The target is a transcriptional regulator from Actinomycetes, one of the proteins that control which genes are read; the sequence used here may be only one domain of it. The binder is a minibinder, a small helical protein of 89 residues. All structures and outcomes below were computed, not measured: a structure prediction model's score for the interface was used to infer what each edit did.

Target sequence: MDATRISELLFGRACRLPIALWILGSQKDRFYQSEPPESLAARTAIRQELERLAEVGLVYKETPDHENRVYYVRTTSPLWEVIRVAAEVIEQLDR
Starting design: GEARRRSLSAEDVEAFLDMFPDNPDHKLALRLMKRLMPRLARRMGREGLTAFAPEAVRSFARRNPDDPELVDDFVALMDEFHREIEAEQ

The site on the target is a greasy patch with charge around it. L9, L10 and F11 lie in one helix, V56 in another, and P78, L79, V82, V85 and V89 in a long helix near the chain's end. The charged residues include R13, R16, R74 and R84, which are positive, and E81 and E88, which are negative. The starting binder met this patch mostly with its first two helices: F16, M19 and F20 from helix 1, and L32, R35, L36, R39 and R43 from helix 2.

The first variant carried two edits, E to K at position 2 and F to L at position 20. It was a poorer predicted binder, and the starting design stayed as the working design. E2, in the loop before helix 1, had no steady contact with the target. F20, in helix 1, lay against the target's L10 and F11. The variant's placement was too uncertain to read new contacts, but leucine lacks the flat aromatic ring that phenylalanine offered F11, which may have mattered.

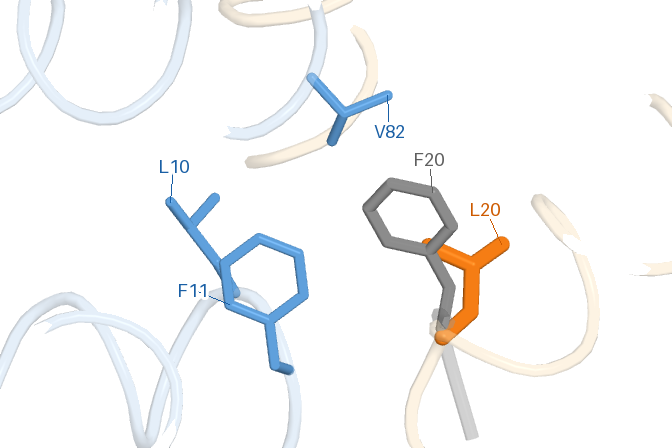
F to L at position 20, with the old side chain in gray, the new one in orange and the target's L10, F11 and V82 in blue. Only one of the repeated predictions is pictured each time, with dashes for its possible hydrogen bonds; the discussion ignores those that don't recur across predictions.

The next variant combined G to P at position 1, A to L at position 15 and P to D at position 21. It was predicted to bind far more tightly, and all three edits were carried forward. In helix 1, A15 had touched only the target's V56; L15 reached both V56 and L79, probably because its side chain is larger. D21 gave up the contact P21 had made with F11, while its neighbor D22 gained a salt bridge with the target's R13. P1 touched nothing. The edits were not separated, so the gain belongs to the set.

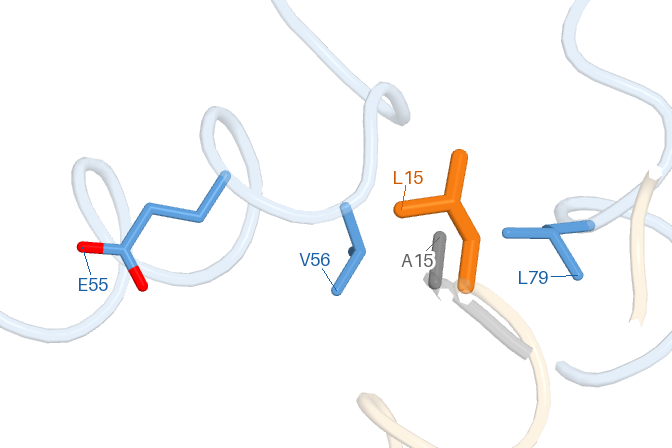
A to L at position 15, beside the target's E55, V56 and L79.

Three edits followed: M to I at position 19, N to F at position 23 and L to Y at position 28. Together they were computed to be strongly unfavorable, and the working design was kept. M19, in helix 1, had nestled among the target's F11, V56, L79 and V82, with its backbone hydrogen-bonded to R16. N23, in the loop between the helices, used its side chain to hydrogen-bond the backbone of L9 and L10. L28 sat against L9. No trustworthy placement came back, but phenylalanine's side chain cannot form hydrogen bonds like those of N23, a likely part of the cost.

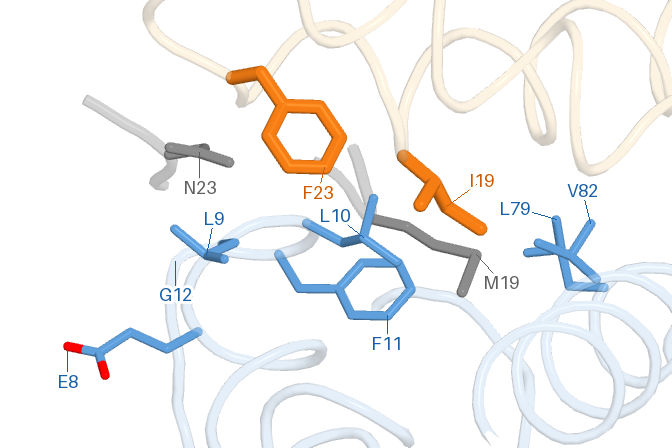
M to I at position 19 and N to F at position 23, near the target's E8, L9, L10, F11, G12, L79 and V82.

F to A at position 16 was tried alone. It was predicted to be severely damaging, and the edit was dropped. F16, in helix 1, had rested on the target's L79 and V82. Alanine has only a methyl group to offer, so the loss of greasy surface is the probable reason. With no other edit present, the drop can be assigned to this position.

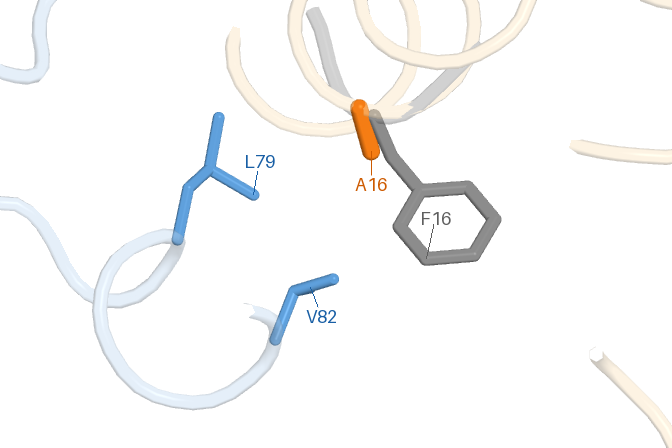
F to A at position 16, facing the target's L79 and V82.

Another variant joined M to L at position 19, M to V at position 33 and R to W at position 35. It was inferior by the score, and the working design did not change. L19 kept the backbone hydrogen bond to the target's R16 and its contacts with F11 and V82, but lost V56 and L79. In helix 2, V33 grazed L10 much as M33 had, while W35 gained firm contact with V89 and L93. That new contact did not rescue the variant; the shorter reach of leucine at position 19 may have contributed.

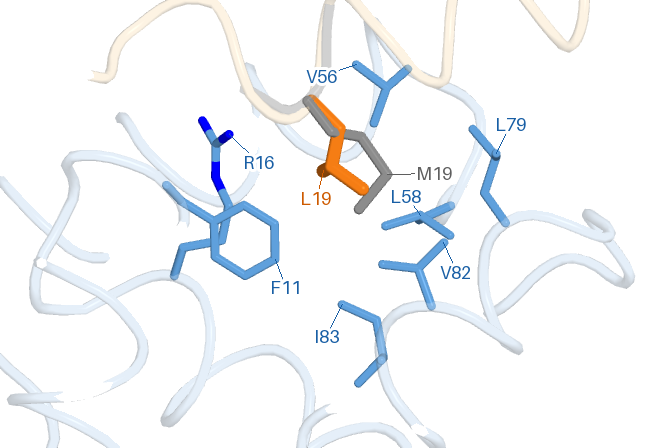
M to L at position 19, among the target's F11, R16, V56, L58, L79, V82 and I83.

N to T at position 23, L to F at position 32 and R to P at position 35 were then made together. The variant was predicted to be tolerated, scoring about level with the working design, which was retained. T23 kept the side-chain hydrogen bonds to the backbone of the target's L9 and L10, as a polar residue can, though it lost N23's contacts with F11 and G12. F32 spread over L10, V82, V85, A86 and V89. P35 brushed V85 where R35 had brushed V89 and L93. The binder also shifted on the target, so gains and losses cannot be matched to single edits.

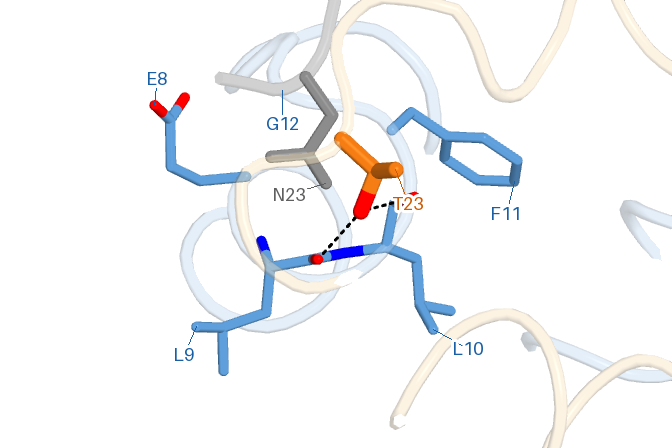
N to T at position 23, near the target's E8, L9, L10, F11 and G12.

The edits R to N at position 6, S to D at position 7 and R to K at position 43 came as a set. This variant was predicted to bind far more weakly and was set aside. R6 and S7, in the first loop, had only grazed the target's P78. R43, in helix 2, had a salt bridge with E88 and lay against E81 and V85. Lysine keeps the positive charge but not arginine's broad, flat head group, which may matter here. The model was unsure of the new placement, and the loop edits may share the blame.

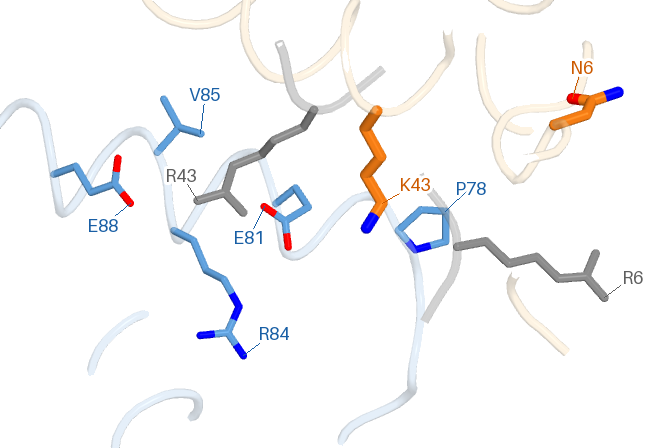
R to K at position 43 and R to N at position 6, with the target's P78, E81, R84, V85 and E88.

L to F at position 8 was paired with M to L at position 37. The pair was computed to be favorable, and both edits entered the working design. F8, in the first loop, covered the same two target residues as L8, P78 and L79, and its larger aromatic surface may suit them. L37, in helix 2, had no steady contact, as was true of M37. The two were not tested apart.

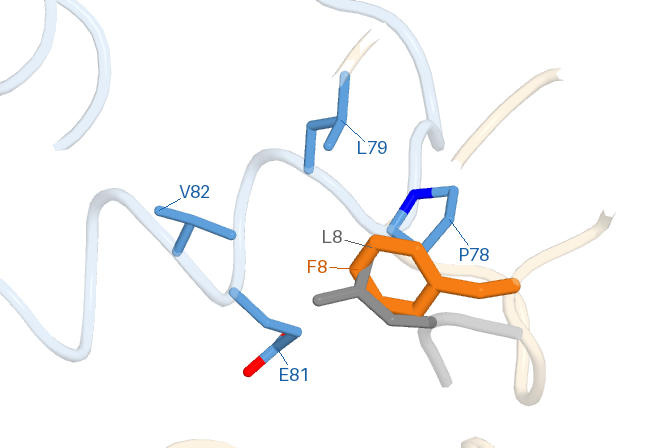
L to F at position 8, against the target's P78, L79, E81 and V82.

A to K at position 29 was a single edit. It was superior by the score and was carried forward. A29, early in helix 2, had only grazed the target's L9 and L10, and K29 made no steady contact at all. Elsewhere, M19 regained contact with V82. The contacts do not explain why lysine helped, though the gain can be credited to this edit.

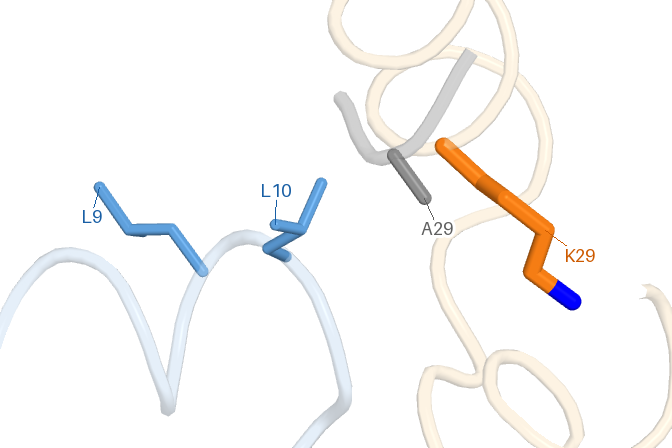
A to K at position 29, near the target's L9 and L10.

L to M at position 15, R to P at position 39 and L to I at position 40 formed the next variant. It was computed to be strongly unfavorable, and the working design stood. M15 kept V56 but not L79, which the working design itself no longer touched from there. I40 kept V82 and V85 but lost E81. P39 still lay against V85, yet it had neither R39's salt bridge with E88 nor its hydrogen bond to Q92. Proline has no charge to offer E88, a plausible main cost, though three edits were mixed.

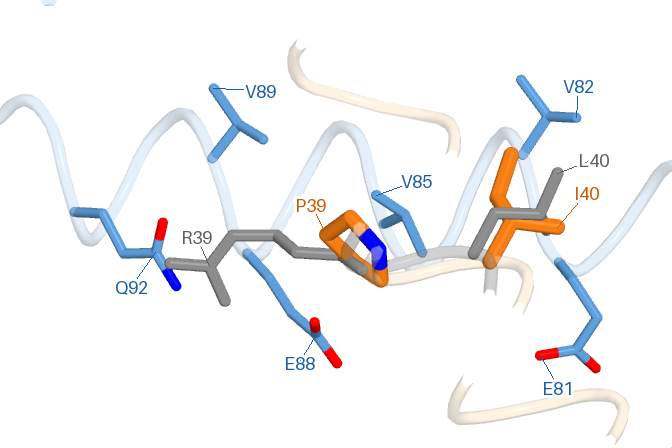
L to I at position 40 and R to P at position 39, beside the target's E81, V82, V85, E88, V89 and Q92.

R to E at position 4, M to W at position 33 and L to A at position 70 were introduced together. The variant was a better predicted binder, and all three edits were kept. R4, in the first loop, had barely met the target's E81. E4 formed salt bridges with R74 and R84 and lay against T76, S77 and W80, despite sitting near the like-charged E81. Opposite charges probably favored the swap. W33 and A70 had no steady contact, so their share is unknown.

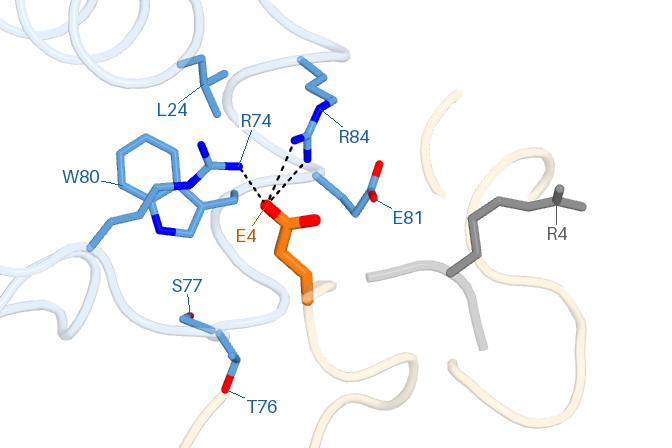
R to E at position 4, with the old binder laid onto the new pose and the target's L24, R74, T76, S77, W80, E81 and R84 shown.

Then came D to F at position 12, R to L at position 39 and R to E at position 43. Together they were predicted to be severely damaging, and none was retained. D12, in helix 1, had touched the target's P78. R39 had paired with E88 and hydrogen-bonded Q92, while R43 had salt bridges with E81 and E88. The new placement was unreliable, but removing one positive charge and reversing another beside two acids would be expected to hurt.

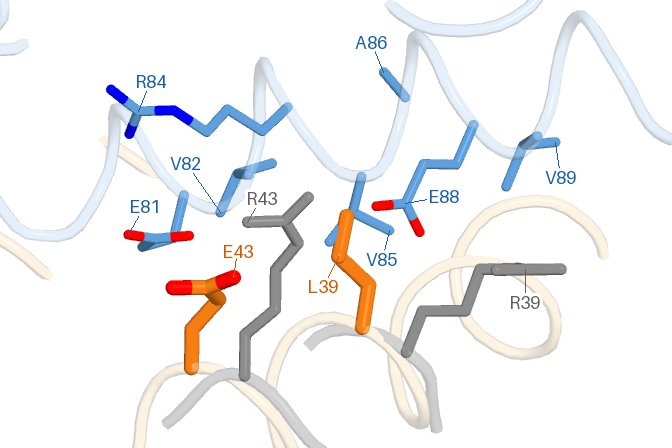
R to L at position 39 and R to E at position 43, laid onto the earlier design's pose near the target's E81, V82, R84, V85, A86, E88 and V89.

E to A at position 2 and A to N at position 3 were tested as a pair. The score was essentially unchanged, and the working design was left alone. E2 had lain against the target's T76, a contact A2 lost; N3 grazed T76 just as A3 had. This edge of the interface seems to depend little on either side chain.

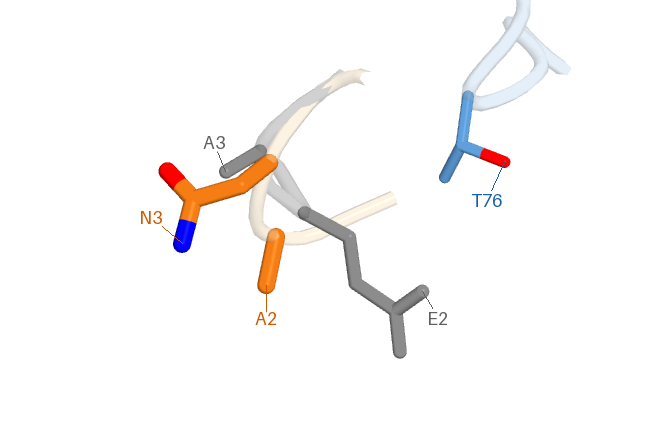
A to N at position 3 and E to A at position 2, near the target's T76.

R to L at position 31 and L to V at position 77 made up another variant. It was predicted to bind far more weakly, and both edits were discarded. L31, in helix 2, gained contact with the target's V89, where R31 had none. Position 77, in helix 4, touched nothing before or after. Meanwhile E4 lost its salt bridge with R74 and its contacts with T76 and W80. That may account for part of the drop, but not for why these edits caused it.

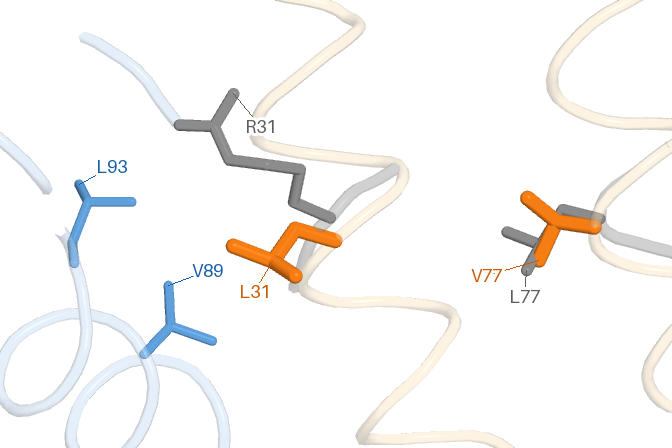
R to L at position 31 and L to V at position 77, with the old binder laid onto the new pose near the target's V89 and L93.

P to G at position 24 was made by itself. It was computed to be strongly unfavorable and was not adopted. Neither residue touched the target from this loop between the helices. Yet N23, next door, lost its hydrogen bond to the backbone of the target's L9, M19 lost L58, and E4 lost its salt bridge with R74. Glycine is much more flexible than proline, so a looser loop is a reasonable guess.

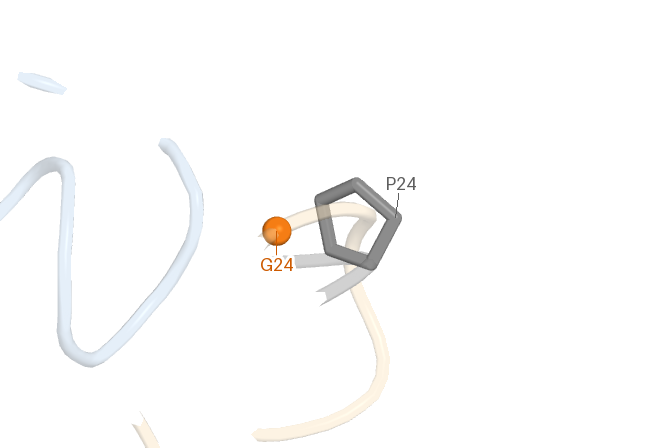
P to G at position 24, with the old binder laid onto the new pose and no target residue close enough to be drawn.

S to T at position 9, F to L at position 20 and R to E at position 58 were combined. The variant was far inferior by the score, and the working design remained. F20 had met the target's L10, F11 and V82; L20 only grazed L10. W33 moved onto those same three residues without making up the difference. Positions 9 and 58 had no steady contact. Loss of the aromatic ring at position 20 is again a likely factor, though not an isolated one.

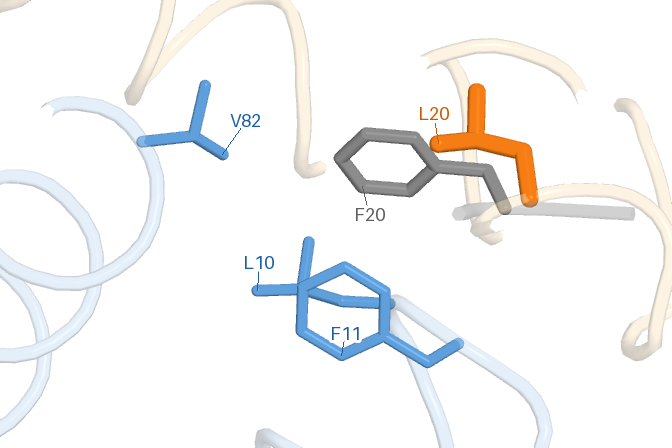
F to L at position 20, facing the target's L10, F11 and V82.

R to L at position 35 was a lone edit. It was predicted to be neutral, and R35 stayed. In helix 2, R35 had only grazed the target's V89, Q92 and L93, and L35 made no steady contact. Little was there to lose, which fits the flat result.

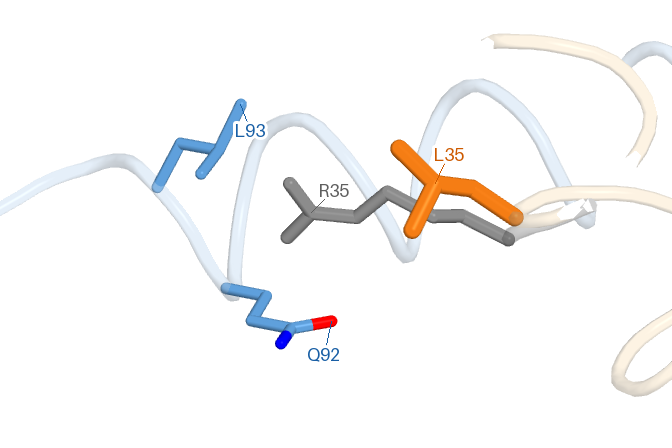
R to L at position 35, near the target's Q92 and L93.

The overall best was therefore the working design that already held P1, E4, F8, L15, D21, K29, W33, L37 and A70. It was predicted to bind far more tightly than the starting design.

Final design: PEAERRSFSAEDVELFLDMFDDNPDHKLKLRLWKRLLPRLARRMGREGLTAFAPEAVRSFARRNPDDPEAVDDFVALMDEFHREIEAEQ

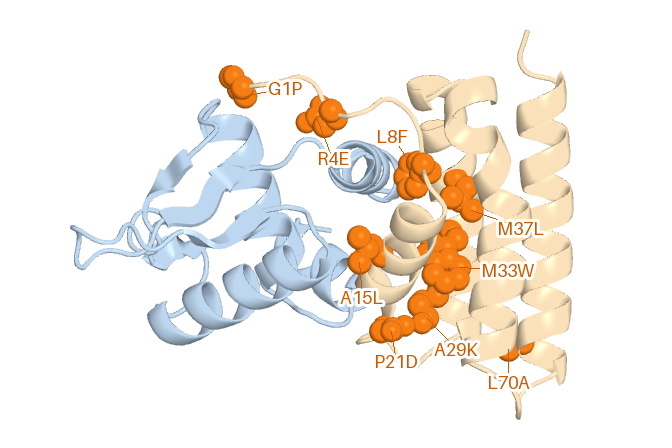
The whole final complex, with the target in pale blue, the binder in pale orange and the side chains that differ from the start as orange spheres.

What this target wants from a binder, as far as the predictions go, is a greasy core held in place by well-matched charges. In helix 1, position 16 needs a large aromatic side chain over the target's L79 and V82; the alanine test showed this in isolation. The predictions also favor phenylalanine at position 20 and methionine at position 19, although every replacement there was tested alongside other edits. Leucine at position 15 and phenylalanine at position 8 belonged to improved sets and suit the greasy surface around V56, P78 and L79.

Around that core, arginines at positions 39 and 43 appear to suit the target's E81 and E88, and an acid at position 4 suits R74 and R84. The evidence for all three comes from combined edits. Position 23 seems to want a polar side chain that can hydrogen-bond the backbone of L9 and L10: threonine was tolerated in its set, while phenylalanine appeared in one that failed. Proline at position 24 is worth keeping even though it touches nothing, and lysine at position 29 helped for reasons the contacts do not show. Position 35 looks free to vary, since leucine alone changed nothing, though tryptophan there appeared in a poorer set.

The predictions advise against shrinking the aromatic residues of helix 1, removing or reversing the positive charges that face E81 and E88, and loosening the loop between the helices. They also warn that a new contact is not a gain in itself: W35 and L31 both added one in variants that scored worse.